# Nanobody variants against the endonuclease RuvC

The target is crossover junction endodeoxyribonuclease RuvC from Candidatus Wolfebacteria.

Target sequence: MKILGIDPGTTRAGYGIIESQGNSITLLDSGLLSVTAKETAQRLVELANSYRELLRKTNPELVAFEKLFFAKNVKTGMDVAQARGVLLLVTAEAGIPFLELSPSEIKLHIAGNGSADKQAVATMVKRITGLKIITGPDDVTDAIAIAIVGANYRKFSV

Starting nanobody, numbered sequentially along the chain: EVQLLESGGGEVQPGGSLRLSCAASGFTVSDRSMSWYRQAPGKQREWVSTITRNGGTFYAESVKGRFTISRDNAKNTLYLQMSSLRAEDTAVYYCAATSADDGGSSIGPASSFAYWGQGTLVTVKP

Computed backbone of the complex, before any changes:
């Protein structure tokens, strides 16, 4: 089963694509969808186009997103909500099923602790995937974690 | 200096096979995402296949099951094994690589690739 995890941000979105077979998790690709346009509408168009190409080339069976949470940063959360809305729209247009996961769900399933820090999550992501190094910012690591948890939730869904 | 040099193109009959090579210098093929693109006369360049840094392989729907992308680290070479060739596969084939600072996506548009070879012509006879 091929799963895409997405961690949306204001100027970039981290992504991770895994293959889940039985208890085996293999990382197929990871990286960033970055935007360079100055104006918001053009940034959203850029993001939608890049994401559409990602879906077309990788054809995942499931997309997993982190639930948006506004507790720490109202302005950042509002900008992230625009980016996330575009990603959800494009996912739906492609006809691909999706899951939404809370930050605490992701931490709990990856690191065994819903309050785990980013180091603990990164360590477990490397162990689960067999990677020695994850290149790129924390957005990439978080996106891989989202994909791994999404794969496990799919196995237990009704 | 990064250089990419394609070879292995030529004429082939329908149903035939060819293996394209892309010899790389100035970087290690396993450290980057690499792709094959093709351009038929009068058409836009189209994506064919990608192999990612992580070893994941992806194919355009039109070539899936017929083409296999691979790399050989000892020879520092990217390959495209083509089989069951059809007339619509006639094109100039290009290999491409991302830049060394690879925080971006290997799956993005063709403009996201920093390095391109000069291409090799594949002709499938009608």
């Amino acid at each position: 089963m091929k799963i895409l995890g997405i961690d949306p941000g204001t100027t970039r979105a981290g992504y991770g694509i895994i293959e889940s077979q039985g208890n085996s998790i293999t990382l197929l690709d990871s990286g960033l969808l970055s935007v360079t346009a100055k104006e918001t509408a053009q940034r959203l168009v850029e993001l939608a186009n890049s994401y559409r190409e990602l879906l077309r080339k990788t054809n995942p069976e499931l997309v997993a997103f982190e639930k948006l949470f506004f507790a720490k940063n109202v302005k950042t959360g509002m900008d992230v909500a625009q980016a996330r809305g575009v990603l959800l729209l494009v996912t739906a247009e492609a006809g691909i099923p999706f899951l939404e996961l809370s930050p605490s769900e992701i931490k709990l399933h990856i690191a065994g602790n819903g309050s785990a820090d980013k180091q603990a999550v990164a360590t477990m992501v490397k162990r689960i995937t067999g990677l020695k190094i994850i290149t790129g910012p924390d957005d990439v690591t978080d996106a891989i974690a989202i994909a791994i948890v999404g794969a496990n939730y799919r196995k237990f869904s009704v | 200096e990064v250089q990419l040099l394609e070879s292995g193109g030529g004429e082939v009959q329908p149903g035939g096979s060819l293996r394209l090579s892309c010899a790389a210098s100035g970087f290690t093929v396993s450290d980057r995402s690499m792709s094959w693109y093709r351009q038929a006369p009068g058409k836009q360049r189209e994506w064919v296949s990608t192999i990612t840094r992580n070893g994941g392989t992806f194919y355009a729907e039109s070539v899936k099951g017929r083409f296999t992308i691979s790399r050989d680290n000892a020879k520092n070479t990217l390959y495209l094994q083509m089989s069951s060739l059809r007339a619509e596969d006639t094109a100039v084939y290009y290999c491409a690589a991302t830049s060394a600072d690879d925080g971006g996506s290997s799956i993005g548009p063709a403009s996201s690739f920093a390095y391109w070879g000069q291409g090799t012509l594949v002709t499938v006879k009608p």

All structures and effects on binding described here come from computer prediction, not from measurement.

## Round 1

Q: What does arginine in place of Thr52, in the binder's CDR2 loop, do?

A: It makes a far poorer predicted binder. Thr52 hydrogen-bonds to the backbone of target Leu28 and rests against Asp29, whereas the arginine variant cannot be placed reliably. Arginine could in principle pair with Asp29, but it is probably too long for this spot. The starting sequence remains the working design.

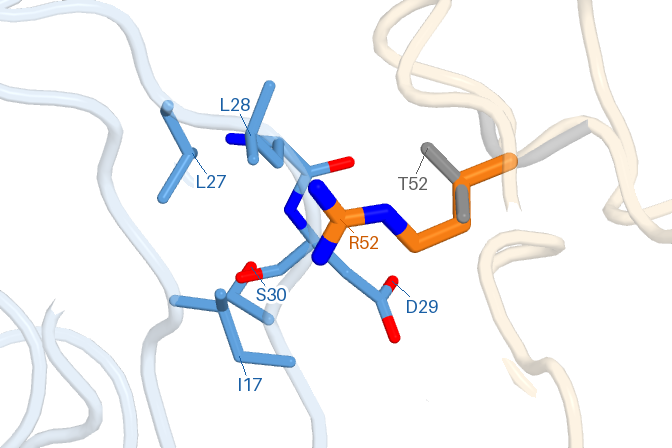
Arginine (orange) in place of Thr52 (gray), overlaid on the starting pose, with target residues including Leu28 and Asp29 in blue. Only one of the repeated predictions is pictured each time, with dashes for its possible hydrogen bonds; the description keeps to bonds found in a majority of the models.

## Round 2

Q: How does lysine in place of Ile107, in CDR3, fare?

A: It is predicted to weaken binding greatly. Ile107 nestles against target Asp29, Leu54, Lys57 and Thr58, and with lysine no dependable complex emerges. Partly burying a positive charge beside Leu54 and Lys57 is the likely cost. Isoleucine stays.

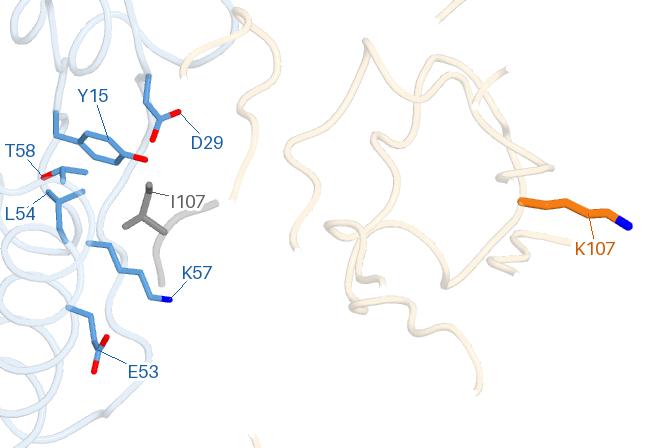
Lysine in place of Ile107, overlaid on the earlier pose near target Asp29, Leu54, Lys57 and Thr58.

## Round 3

Q: What happens with glutamate in place of Gly56, in CDR2?

A: The variant comes out far behind in the prediction. Gly56 makes a backbone-to-backbone hydrogen bond with target Leu28, while the variant's position on the target is uncertain. So close an approach of the two main chains may leave no room for glutamate. Glycine is kept.

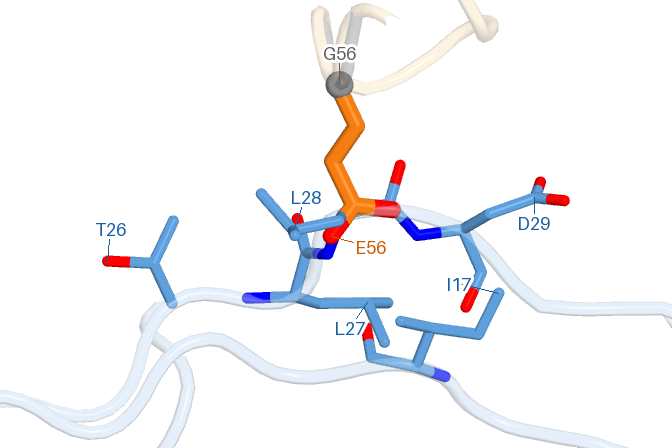
Glutamate in place of Gly56, superimposed on the earlier pose beside target Leu27, Leu28 and Asp29.

## Round 4

Q: What is the effect of aspartate in place of Ile107?

A: It is expected to hurt badly, and is not carried forward. No trustworthy arrangement succeeds isoleucine's packing against target Asp29, Leu54, Lys57 and Thr58. Since both charges fare poorly here, the position seems to need a nonpolar side chain despite its charged neighbours.

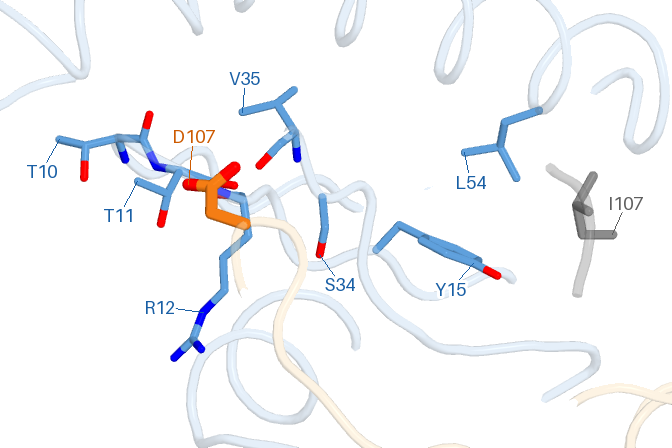
Aspartate in place of Ile107, overlaid on the earlier pose, with target residues including Tyr15, Ser34 and Leu54.

## Round 5

Q: What does arginine in place of Gly104, in CDR3, do?

A: It is predicted to strengthen binding, and joins the working design. Gly104 only grazes target Gly31 and Leu32, and the arginine merely brushes Leu32. These contacts do not explain the gain.

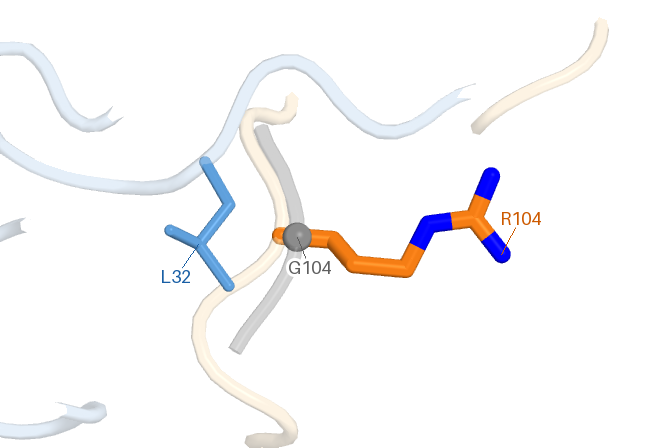
Arginine in place of Gly104, beside target Leu32.

## Round 6

Q: How does leucine in place of Ile107 fare?

A: The variant is a better predicted binder and becomes the working design. Leucine keeps the packing against target Asp29, Leu54 and Lys57 but leaves Thr58, and its backbone hydrogen bond moves from Lys57 to the main chain of Leu54. Binder Phe58 also gains contact with target Ile17. Leucine is similarly nonpolar but branches farther from the backbone, which may fit better against this helix.

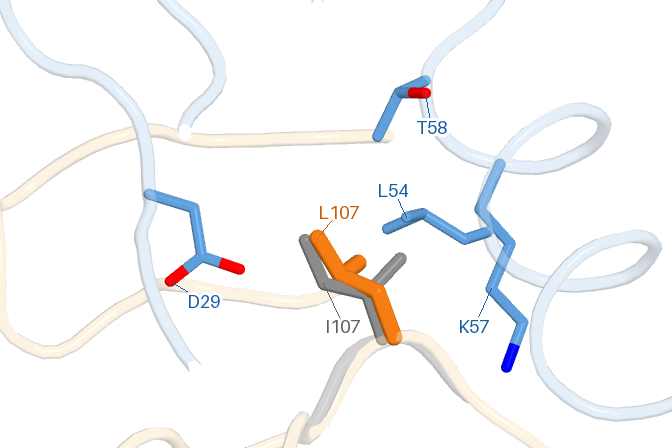
Leucine in place of Ile107, with target Asp29, Leu54, Lys57 and Thr58.

## Round 7

Q: What follows from glutamate in place of Ser106, in CDR3?

A: It is predicted to destabilize the complex severely, so serine stays. In the working design, Ser106 skims target Tyr15 and Lys57. Glutamate skims only Tyr15, and binder Phe58 loses its contact with target Ile17. Such small changes hardly account for the drop, although a negative charge in the vicinity of target Asp29 may contribute.

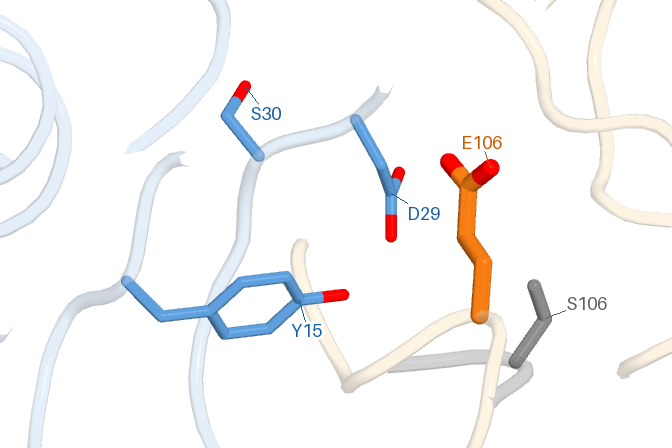
Glutamate in place of Ser106, with target Tyr15, Asp29 and Ser30.

## Round 8

Q: What happens with aspartate in place of Phe58, in CDR2?

A: The result is a much poorer predicted binder. The Phe58 ring lies against target Ile17, Leu28 and Thr58, and without it no convincing complex is modelled. A short, charged side chain presumably cannot cover this largely nonpolar patch. Phenylalanine is retained.

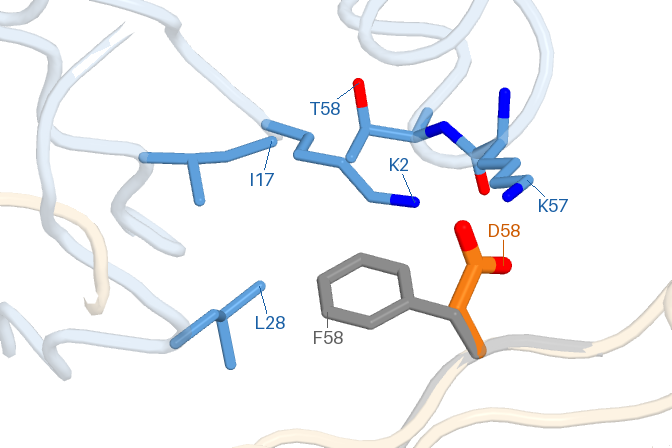
Aspartate in place of Phe58, overlaid on the earlier pose near target Ile17, Leu28 and Thr58.

## Round 9

Q: What is the effect of glutamine in place of Phe58?

A: It is predicted to weaken binding sharply, and is set aside. The ring's packing against target Ile17, Leu28 and Thr58 again gives way to an uncertain placement. Glutamine is neutral, so the problem common to both replacements is probably the loss of a broad hydrophobic surface.

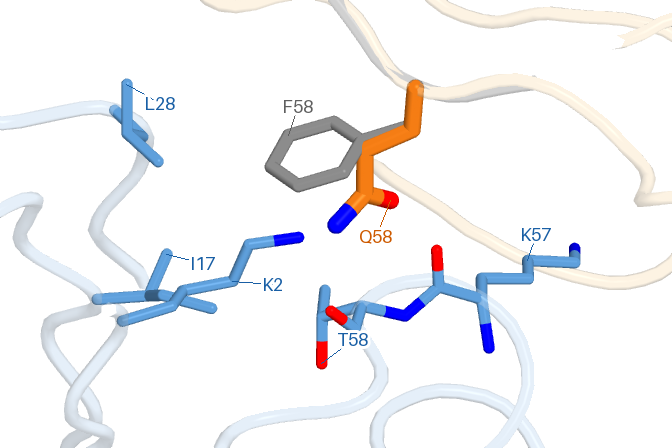
Glutamine in place of Phe58, superimposed on the earlier pose near target Ile17, Leu28 and Thr58.

## Round 10

Q: What does aspartate in place of Asn54, in CDR2, do?

A: It comes out behind in the prediction, so asparagine stays. Asn54 leans on target Leu27. Aspartate keeps that contact and adds hydrogen bonds to target Ser30 and its backbone, but it also presses against Asp29. Repulsion between the two carboxylates plausibly outweighs the new bonds.

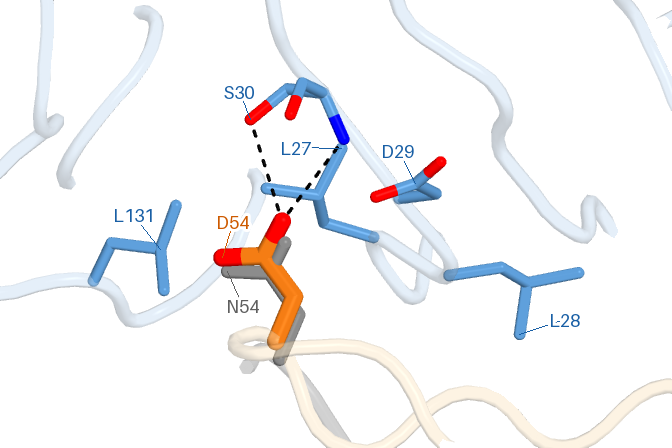
Aspartate in place of Asn54, with target Leu27, Asp29 and Ser30.

## Round 11

Q: How does tyrosine in place of Gly108, in CDR3, fare?

A: It is expected to hurt, and glycine is kept. The Gly108 backbone hydrogen-bonds to target Lys57, whereas tyrosine spreads over target Leu33, Ser50, Glu53 and Leu54. Binder Arg53 gains a hydrogen bond to target Thr135. However, binder Leu107 loses its packing against target Asp29 and Leu54, as does binder Phe58 against target Ile17. The ring seems to make its contacts at the expense of existing ones.

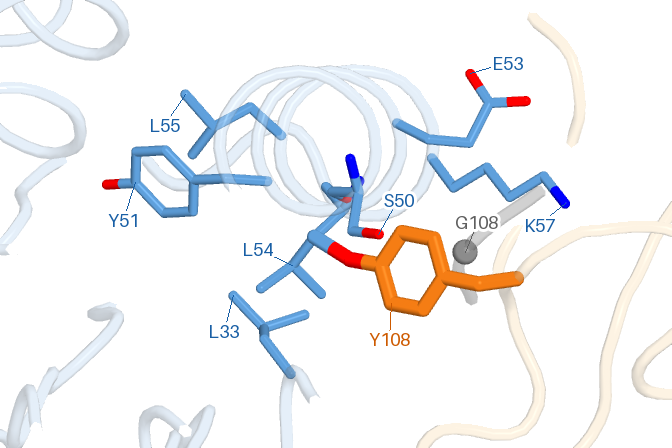
Tyrosine in place of Gly108, with target Leu33, Ser50, Glu53 and Leu54.

## Round 12

Q: What follows from isoleucine in place of Pro109, in CDR3?

A: Predicted binding is about unchanged, and proline stays. Pro109 sits against target Ser50 and Glu53, and isoleucine extends this to Leu33 and Leu54. Binder Phe58 picks up target Asp29. Binder Leu107 gains a backbone hydrogen bond to target Lys57 but loses its packing against Asp29 and Leu54, while the binder's framework Tyr37 loses its bond to Lys57. The gains and losses may roughly cancel.

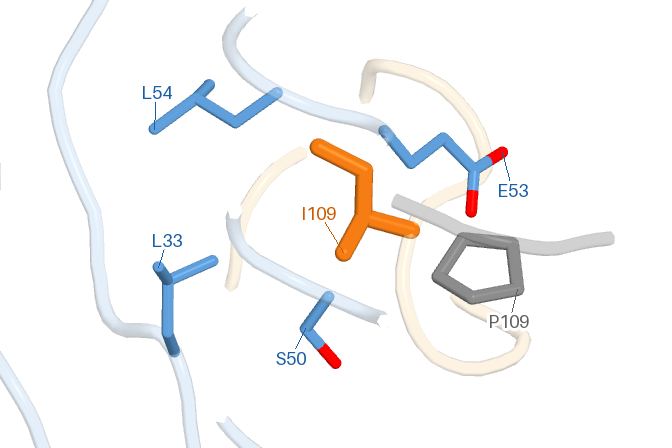
Isoleucine in place of Pro109, with target Leu33, Ser50, Glu53 and Leu54.

## Round 13

Q: What happens with phenylalanine in place of Pro109?

A: It is predicted to stabilize the complex, and enters the working design. Where proline meets target Ser50 and Glu53, the aromatic ring meets Leu33 and Ser50. Binder Arg104 now forms a salt bridge with target Glu46 and a hydrogen bond to the Ser34 backbone. The backbone of binder Leu107 also bonds to target Lys57.

In exchange, binder Tyr37 loses its bond to target Lys57, and binder Phe58 and Leu107 part from target Ile17 and Asp29, respectively. Isoleucine also reaches Leu33, so the benefit may come from the ring's shape or from CDR3 settling in a way that engages Arg104.

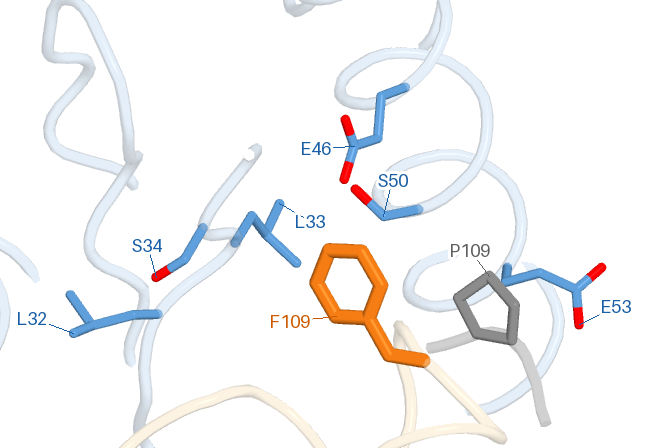
Phenylalanine in place of Pro109, with target Leu33, Ser34, Glu46 and Ser50.

## Round 14

Q: What is the effect of tryptophan in place of Phe109?

A: The variant falls far behind in the prediction. Phe109 fits against target Leu33 and Ser50, but with tryptophan no reliable binding mode is found. The larger double ring may exceed the space between the target's strand and helix. Phenylalanine stays.

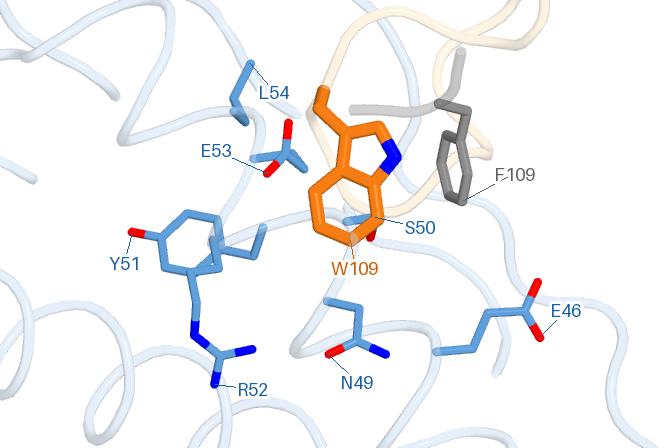
Tryptophan in place of Phe109, overlaid on the earlier pose near target Glu46, Ser50 and Glu53.

## Round 15

Q: What does threonine in place of Gly108 do?

A: It is predicted to weaken binding greatly, so glycine is retained. Gly108 now lies just within reach of target Leu33, Ser50, Glu53 and Leu54, and the threonine variant cannot be positioned with confidence. As tyrosine also falls behind here, the loop probably depends on glycine's small size or backbone flexibility.

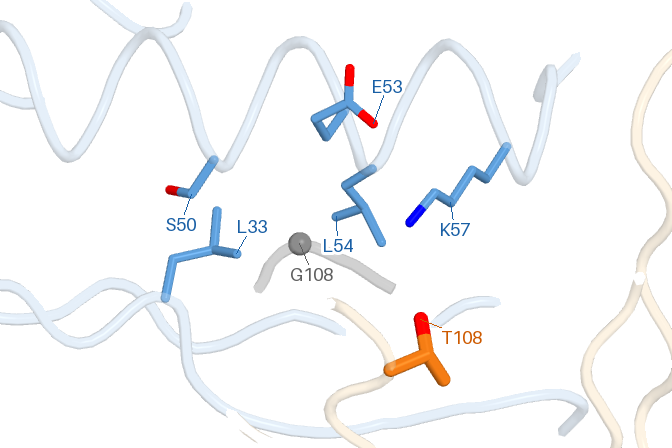
Threonine in place of Gly108, overlaid on the earlier pose near target Leu33, Ser50, Glu53 and Leu54.

## The final design and the target's preferences

The best design in the series is that of round 13, a far better predicted binder than the start, with a confidently modelled interface. It carries arginine in place of Gly104, leucine in place of Ile107 and phenylalanine in place of Pro109.

Final sequence: EVQLLESGGGEVQPGGSLRLSCAASGFTVSDRSMSWYRQAPGKQREWVSTITRNGGTFYAESVKGRFTISRDNAKNTLYLQMSSLRAEDTAVYYCAATSADDGRSSLGFASSFAYWGQGTLVTVKP

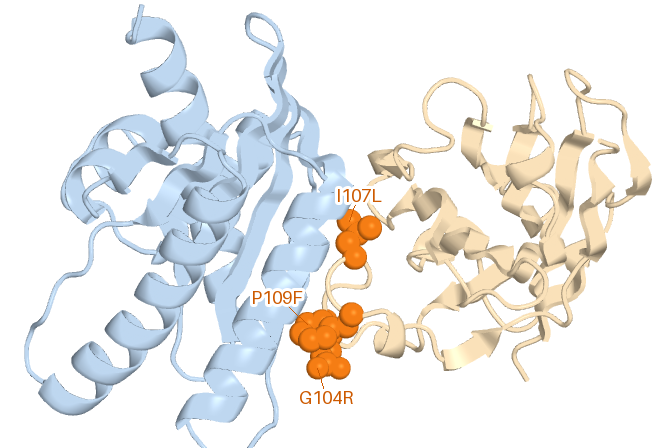
The whole final complex, with the target pale blue, the binder pale orange and the side chains that differ from the start as orange spheres.

The predictions favor a binder that follows the target's strand residues from Leu27 to Ser34 and sets nonpolar side chains against the neighbouring helix. In CDR2, that means a compact Thr52 and a Gly56, both bonded to the backbone of target Leu28. It also means a neutral Asn54 beside target Leu27, and the Phe58 ring over target Leu28 and Thr58.

In CDR3, the predictions favor leucine at 107 against target Leu54 and Lys57, glycine at 108, and phenylalanine at 109 against target Leu33 and Ser50. They also favor arginine at 104, which pairs with target Glu46 in the final model.

Other modelled contacts come from binder positions that are not varied. Gly103 and Ser105 bond to the backbone of target Leu32, Ser105 also to target Tyr15, and Arg53 to target Thr135, while framework Trp47 rests on target Lys57.

The predictions disfavor a charge at binder position 107, polar substitutes for Phe58, and acidic residues at 54 or 106, near target Asp29. They also disfavor long charged side chains at 52 and 56, added bulk at 108, and a ring as large as tryptophan's at 109.